The starting design is a 124-residue nanobody modelled against the reductase component of 4-hydroxyphenylacetate 3-monooxygenase from Pseudomonas aeruginosa, which it meets mainly through CDR3. All structures and binding effects described here are predictions, and experiments might show otherwise.

Target sequence: MSQLEPRQQAFRNAMAHLSAAVNVITSNGPAGRCGITATAVCSVTDSPPTLMLCINRNSEMNTVFKANGRLCVNVLSGEHEEVARHFAGMTEVPMERRFALHDWREGLAGLPVLHGALANLQGRIAEVQEIGTHSVLLLELEDIQVLEQGDGLVYFSRSFHRLQCPRRAA

Starting nanobody: QVQLQESGGGLVQPGGSLRLSCAASGFTFSDAYMSWVRQAPGEGREWVSGISRDGGSTDYADSVKGRFTIARDNVKNTLYLLMDSLKSDDTAVYYCAKVELPGFFDGGPPKRSWGQGTQVTVSS

Modelled complex:
Amino acid sequence: MSQLEPRQQAFRNAMAHLSAAVNVITSNGPAGRCGITATAVCSVTDSPPTLMLCINRNSEMNTVFKANGRLCVNVLSGEHEEVARHFAGMTEVPMERRFALHDWREGLAGLPVLHGALANLQGRIAEVQEIGTHSVLLLELEDIQVLEQGDGLVYFSRSFHRLQCPRRAA
Amino acid sequence: QVQLQESGGGLVQPGGSLRLSCAASGFTFSDAYMSWVRQAPGEGREWVSGISRDGGSTDYADSVKGRFTIARDNVKNTLYLLMDSLKSDDTAVYYCAKVELPGFFDGGPPKRSWGQGTQVTVSS
């Protein structure tokens, strides 16, 4: 890998200012059970409900996700910063132990679904496009669960931030 | 700027003990996951132990489990590794490591900032 060019560094610095919701993407299937923390998740369309995910090709989980073919996007709440750090590989905890450190239920086709997430978005990979160092995955959703209220978790300027949910007017 | 300075290495007999220290500055120590990594001559770096931000969760490589203890003092901004029952196989340079926060998460492997290391030699 060549040294990072100035334009690549400028791009990475710019992306650190792009505030993003924090997610844990999980999978289970023929290639095994796994998960990663990701901020590169975007709505594409609601007809049919479809997300876009951008996953680094250097991630060991990139090929696992593709081989399994189904993913759950767990939108993290403000209570899930530690979960985010575990699945980002920041806590030095092995993959199998990461799932033991919080409550998970079994979703469609055995997908790990995080208890207490703001949303759990289960789907199948409909398309994969390889662009540079990343895979763009289109995830067509098959099940959508949403928590009525909860604080968000945002990543901005290389820091996690809890975003307090406004209280509902009575 | 991140600065990590290890100390406490030295020459010790098999079965002996050492306590390594890592003085940290240039970042909020209590917000960082910290680890110890070692490198024996002619080998790659081997993860030894890791510790959560508040010290409440620790983990160890199988090769050192039960013999080494990782600890941190968030008041003194210092990471420790207490090594007991040392073996010749533990001979290595020991590095203090801070897991770096990326600009965004895409599943790529985490990067680390490293100290300069401290030599531990287990020899009779």
């Amino acid at each position: 890998m060549s040294q990072l060019e100035p334009r690549q560094q400028a791009f990475r610095n710019a992306m650190a200012h792009l505030s993003a919701a924090v997610n844990v993407i999980t999978s289970n299937g023929p290639a095994g059970r796994c998960g990663i923390t990701a901020t590169a998740v975007c709505s594409v369309t609601d007809s049919p409900p479809t997300l876009m995910l951008c996953i680094n090709r250097n991630s060991e989980m990139n090929t696992v996700f593709k081989a399994n073919g189904r993913l759950c996007v767990n939108v993290l709440s403000g209570e899930h910063e530690e979960v985010a750090r575990h699945f980002a590989g920041m806590t030095e905890v092995p993959m199998e132990r990461r799932f033991a450190l919080h409550d998970w239920r079994e979703g469609l086709a055995g997908l790990p679904v995080l208890h207490g997430a703001l949303a759990n978005l289960q789907g199948r990979i409909a398309e994969v496009q390889e662009i540079g160092t990343h895979s763009v995955l289109l995830l067509e959703l098959e099940d959508i669960q949403v928590l009525e209220q909860g604080d968000g978790l945002v990543y901005f300027s290389r820091s996690f931030h809890r975003l307090q949910c406004p209280r509902r007017a009575a | 700027q991140v600065q990590l300075q290890e100390s406490g290495g030295g020459l010790v007999q098999p079965g002996g003990s050492l306590r390594l220290s890592c003085a940290a500055s240039g970042f909020t120590f209590s917000d960082a996951y910290m680890s110890w990594v070692r490198q024996a001559p002619g080998e790659g770096r081997e993860w030894v132990s890791g510790i959560s931000r508040d010290g409440g969760s620790t983990d160890y490589a199988d090769s050192v489990k039960g013999r080494f203890t990782i600890a941190r003092d968030n008041v003194k901004n210092t990471l420790y590794l207490l090594m007991d029952s040392l073996k010749s196989d533990d001979t290595a340079v020991y590095y203090c490591a801070k897991v770096e926060l990326p600009g965004f998460f895409d599943g790529g492997p985490p990067k680390r900032s490293w100290g300069q290391g401290t030599q531990v030699t287990v020899s009779s």

Numbering runs sequentially along each chain, without an antibody scheme. In CDR3, Phe105 sits among the target's Thr37, Ala38, Thr39, Ala88, Met90, Tyr155 and Phe160, while the loop's backbone hydrogen bonds to Thr39, Asn56, Ser59 and Tyr155. The nanobody's Tyr33, Trp47, Arg53 and Arg112 meet the target stretch from Glu81 to Glu92. Each variant is made from the best design so far, called the parent, and compared with it.

When G107F is introduced into the parent, predicted binding is weakened. The backbone of Gly107 hydrogen bonds to the target's Ser59, whereas the variant cannot be placed reliably, so its contacts offer no explanation. The loop may need glycine's small size or flexibility here.

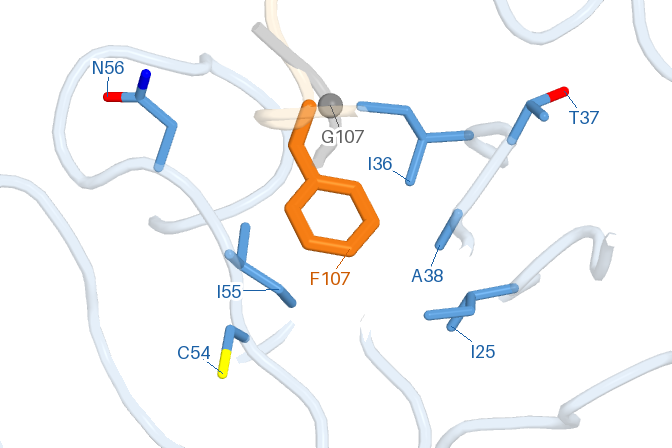
G107F near target residues including Thr37, Cys54 and Asn56, with the old side chain in gray, the new one in orange and the target's residues in blue. These views use one predicted model apiece and draw its polar contacts as dashes; the text goes by what most predictions agree on, which may be fewer bonds.

The modelled interaction between the target and the Y33N variant is essentially unaffected. Tyr33, in CDR1, hydrogen bonds to the target's Glu82 and lies against Arg85, Met90 and Thr91. Asparagine keeps the Glu82 bond and the Thr91 contact and adds a hydrogen bond to Arg85, which may offset the loss of the ring. The parent keeps its tyrosine.

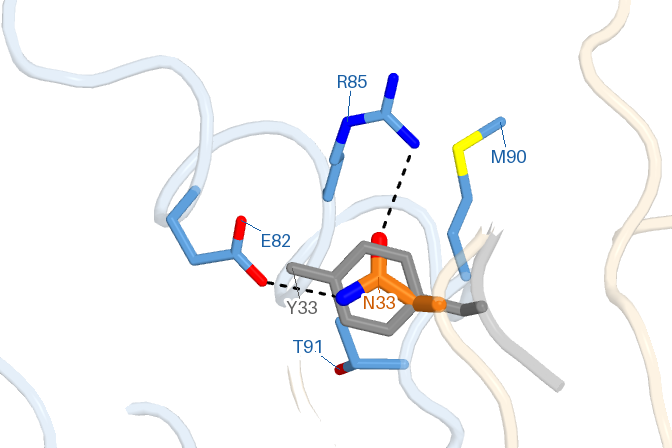
Y33N beside the target's Glu82, Arg85, Met90 and Thr91.

The R53H+G103P+D106S variant outperforms the parent in predicted binding. In CDR2, His53 makes no lasting contact, giving up arginine's salt bridge to the target's Glu81 but also removing a positive charge near Arg85. Pro103 rests against the target's helical Arg12, Met15 and Ala16, a surface that glycine only grazes. Ser106 makes less contact than aspartate but preserves the backbone bond to the target's Asn56 and a hydrogen bond to His134. Relieved repulsion and a stiffer, better-fitting loop are both plausible, though no replacement can be credited alone. All three are carried forward.

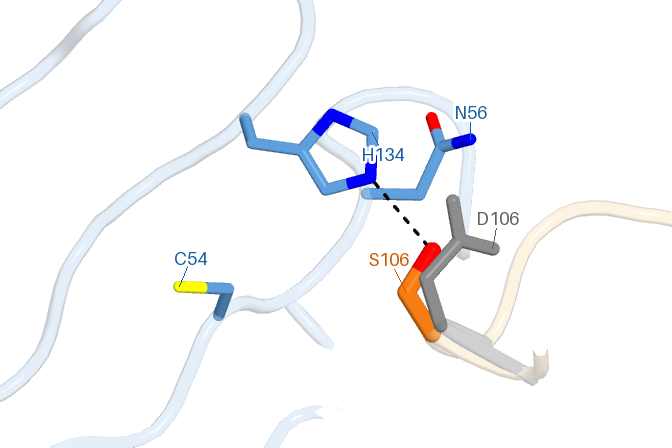
D106S beside the target's Cys54, Asn56 and His134.

When S52D is introduced into this new parent, computed binding is left essentially unchanged. Ser52 in CDR2 has no stable partner, while aspartate lies against the target's Arg85 and forms a salt bridge with it. The attraction may do no more than repay the cost of taking charged groups out of water. The replacement is not kept.

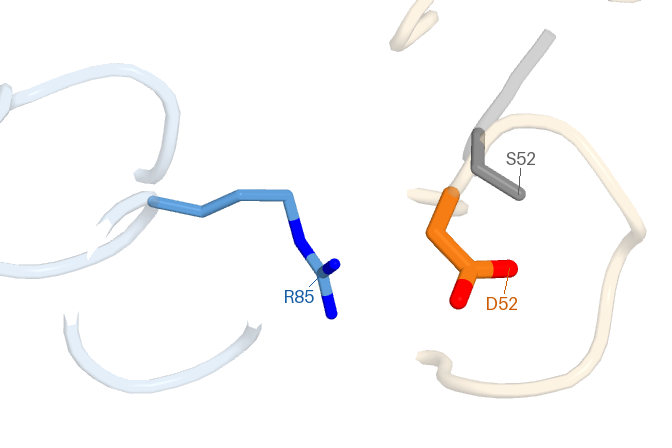
S52D beside the target's Arg85.

The predicted interaction with the Y33F+P103Q+R112N variant suffers greatly. In the parent, Tyr33 touches the target's Arg85 and Met90, and Pro103 sits against the helix bearing Met15. The nanobody's Arg112 forms a salt bridge with Glu92 and hydrogen bonds to the backbone of Gly89 and Met90. The variant has no dependable modelled position, so the loss cannot be traced to any one of these sites, and the parent stands.

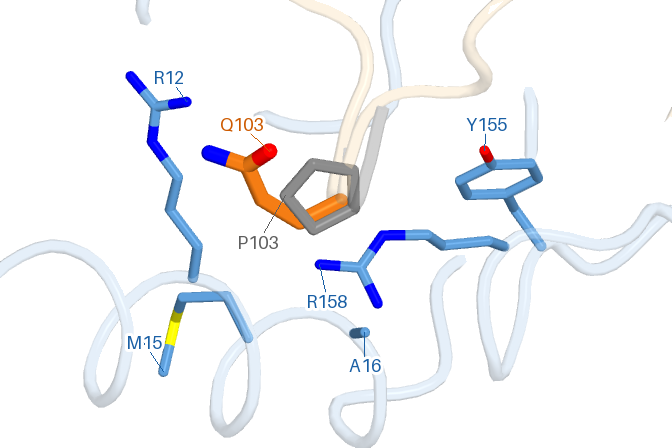
P103Q among the target's Arg12, Met15, Ala16, Tyr155 and Arg158.

The variant with Y33F alone underperforms the parent in modelled binding and is set aside. Phenylalanine touches the target's Met90 and Thr91 but no longer Arg85, and the nanobody's Trp47 loses contact with Thr91 and Val93. Since asparagine is tolerated at position 33, a polar group able to approach Arg85 seems to matter more than the ring. The loss is smaller than in the triple variant, suggesting that P103Q, R112N or both add to the damage there.

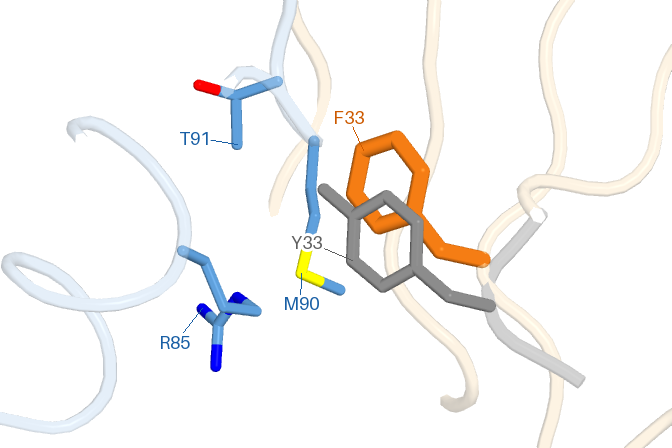
Y33F beside the target's Arg85, Met90 and Thr91.

When P110N is introduced, predicted binding is improved. Pro110 leans on the target's Gly89, whereas asparagine hydrogen bonds to the backbone of Ala88. A side-chain amide can donate a bond to an exposed carbonyl, which proline cannot, and this may explain the gain, as may a change in the loop's freedom. Asn110 joins the parent.

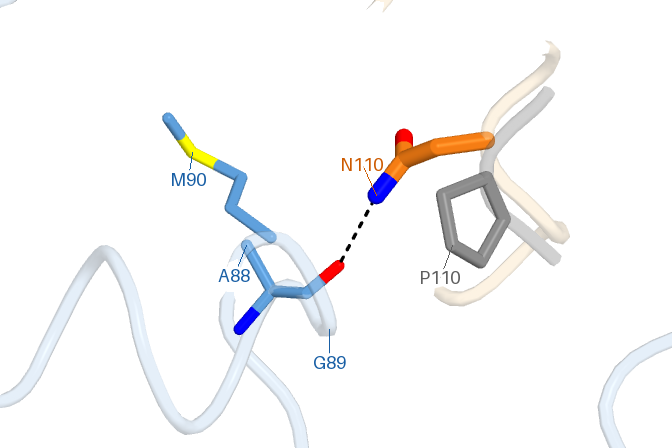
P110N beside the target's Ala88, Gly89 and Met90.

The computed interaction between the target and the G108V variant suffers severely. Gly108 only brushes the target's Asn56 and Ser59, and valine makes fuller contact, with Asn56 and Asn58. However, the nanobody's Asn110 loses its bond to Ala88 and its Asp62 loses a salt bridge to Arg97, although other contacts form. A branched side chain probably distorts a turn that suits glycine, shifting the wider interface. Gly108 stays.

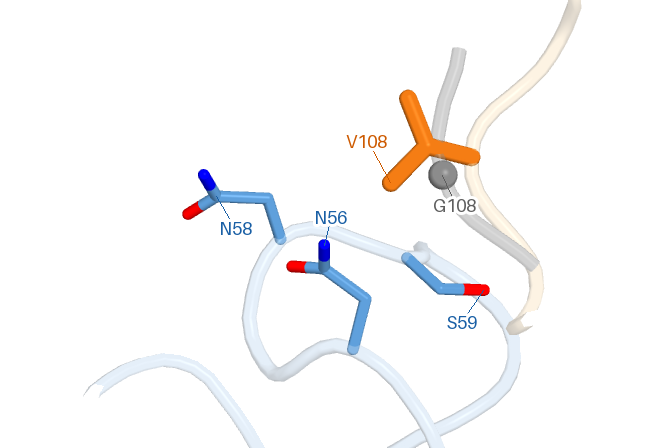
G108V beside the target's Asn56, Asn58 and Ser59.

The S52D variant, now made from the parent carrying Asn110, underperforms it in predicted binding. Aspartate again forms a salt bridge with the target's Arg85, but here it also lies near the negative Glu81. Polar contacts appear elsewhere, while the nanobody's Tyr33 loses contact with Arg85 and its Trp47 with Glu92. Repulsion and rearrangement may together outweigh the new bonds, so that a replacement neutral in one parent is costly in another. Ser52 is retained.

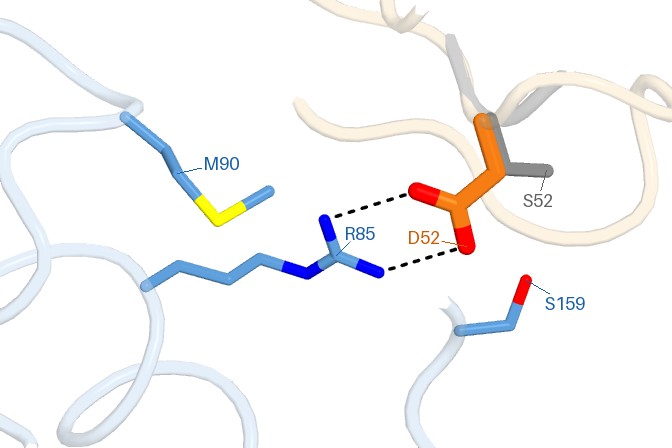
S52D near the target's Arg85, Met90 and Ser159, with the parent superimposed on the variant's pose.

When F104Q is introduced into the parent, modelled binding is improved. Phe104 simply rests against the target's Met15. Glutamine hydrogen bonds to the backbone of Met15 and Leu18 and also to Thr39, apparently using polar groups that a phenyl ring leaves unanswered. The nanobody's Pro109 also gains contact with Asn58. This variant becomes the parent.

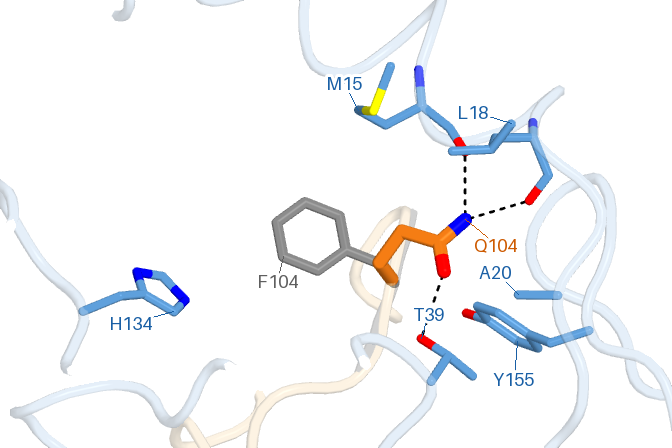
F104Q among the target's Met15, Leu18, Ala20, Thr39, His134 and Tyr155.

The predicted interaction with the P102L+P103G+S106D variant suffers heavily. Leu102 keeps the backbone bond to the target's Tyr155, and Asp106 regains its fuller contact with Asn56 and His134. Gly103, however, only skims the surface where proline fits against Arg12, Met15, Ala16 and Arg158, and the nanobody's Asp59 loses its salt bridge to Arg85. Removing adjacent prolines probably loosens the loop, but the three effects cannot be separated. None is carried forward.

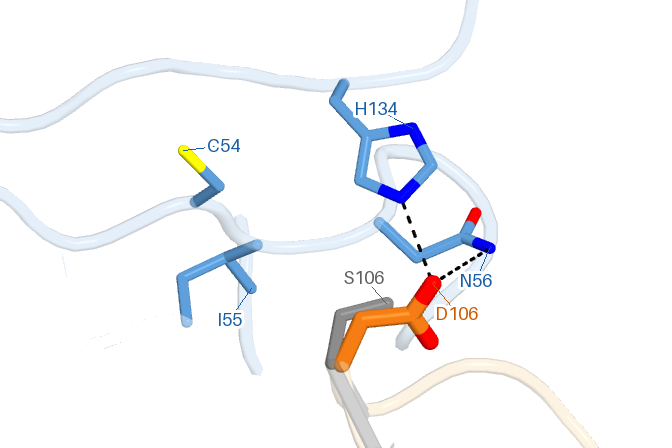
S106D beside the target's Cys54, Ile55, Asn56 and His134.

The P103W variant falls far short of the parent in computed binding. Tryptophan still touches the target's Arg12 and Met15 and reaches Phe11, but gives up Ala16 and Arg158. Farther away, the nanobody's Trp47 loses contact with Glu92 and its Asp59 with Thr91. The site appears to suit a compact, rigid residue better than a large hydrophobic one, and Pro103 remains.

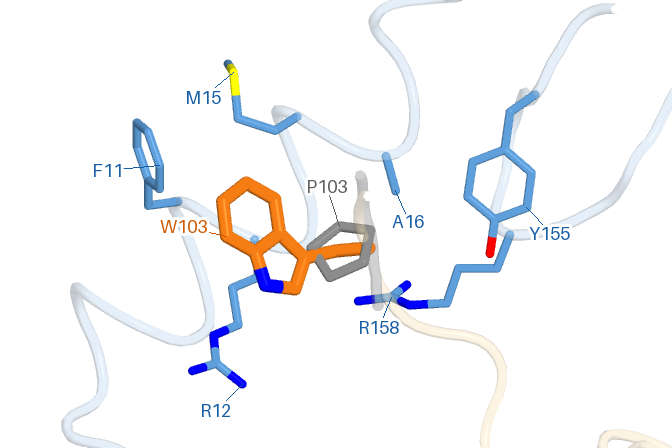
P103W among the target's Phe11, Arg12, Met15, Ala16, Tyr155 and Arg158.

When Q104L+F105M+N110M is introduced, predicted binding is left about the same. Leu104 and Met110 exchange hydrogen bonds for nonpolar contact with the target's Met15 and Ala88, respectively. Met105 occupies the phenylalanine's pocket, touching Thr37, Ala88, Tyr155 and Phe160 and keeping the backbone bonds to Thr39. Hydrophobic contact may substitute for the polar bonds, or a gain at one position may mask a loss at another. The parent is retained.

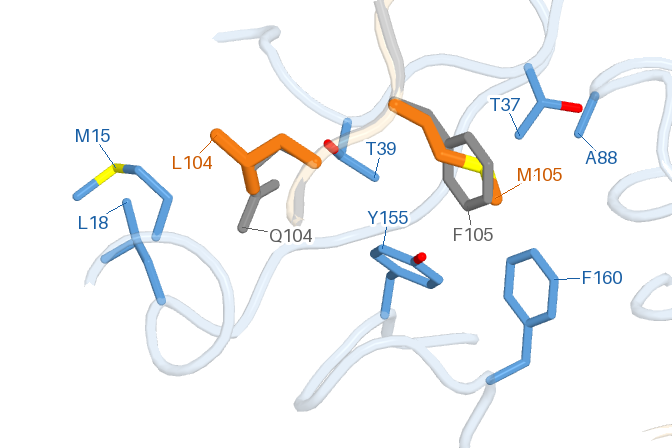
Q104L+F105M among the target's Met15, Leu18, Thr37, Thr39, Ala88, Tyr155 and Phe160.

The modelled interaction between the target and the S106L variant suffers. Leucine keeps the backbone bond to the target's Asn56 and touches Ala40 and His134, but cannot make serine's hydrogen bond to His134. The nanobody's Gly107 also loses its bond to Ser59, and Pro109 its contact with Asn58, suggesting that the added bulk displaces the neighboring turn. Ser106 stays.

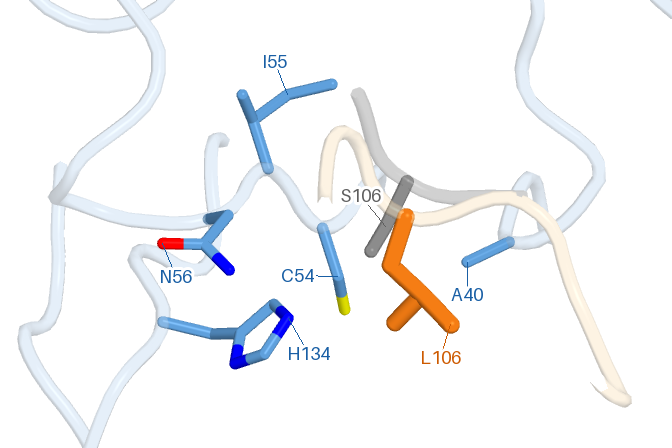
S106L beside the target's Ala40, Cys54, Ile55, Asn56 and His134.

The best design overall is R53H+G103P+F104Q+D106S+P110N. Its predicted binding is far better than that of the starting nanobody, and its interface is modelled with confidence.

Final nanobody: QVQLQESGGGLVQPGGSLRLSCAASGFTFSDAYMSWVRQAPGEGREWVSGISHDGGSTDYADSVKGRFTIARDNVKNTLYLLMDSLKSDDTAVYYCAKVELPPQFSGGPNKRSWGQGTQVTVSS

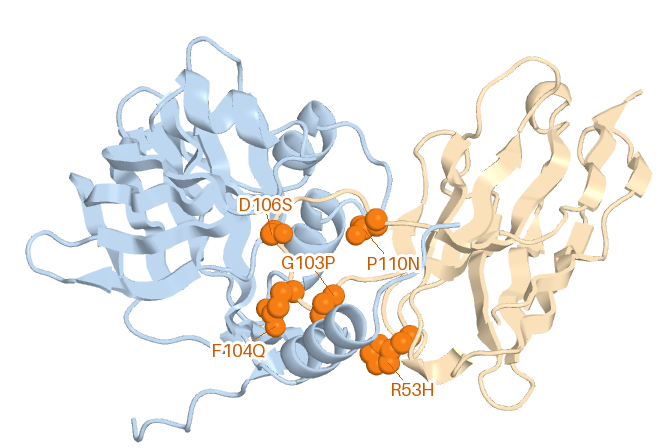
The whole final complex, with the target in pale blue, the nanobody in pale orange and the side chains that differ from the start as orange spheres.

Against this target, the predictions favor a CDR3 whose backbone hydrogen bonds to the target's Thr39, Asn56, Ser59 and Tyr155, with a hydrophobic side chain at binder position 105 filling the pocket by Tyr155 and Phe160. Phenylalanine serves there, and methionine is tolerated in the one combination tried. Around this anchor they favor a compact proline at 103 against the target helix, a small polar serine at 106, and glycines at 107 and 108. Amides at 104 and 110 reach the target's backbone and each improve on the starting residue, although nonpolar residues there do about as well alongside Met105.

Along the target's stretch from Glu82 to Arg97, the favored design keeps a hydrogen-bonding side chain at 33 and Trp47 against Thr91 to Val93. Its Asp59, Asp62 and Arg112 pair with the target's Arg85, Arg97 and Glu92, though none of these pairings is tested alone. The predictions argue against bulk at 103 and 106 to 108, against phenylalanine at 33, and against aspartate at 52, where a new salt bridge brings no net gain. An added contact is best judged together with what it displaces elsewhere in the interface.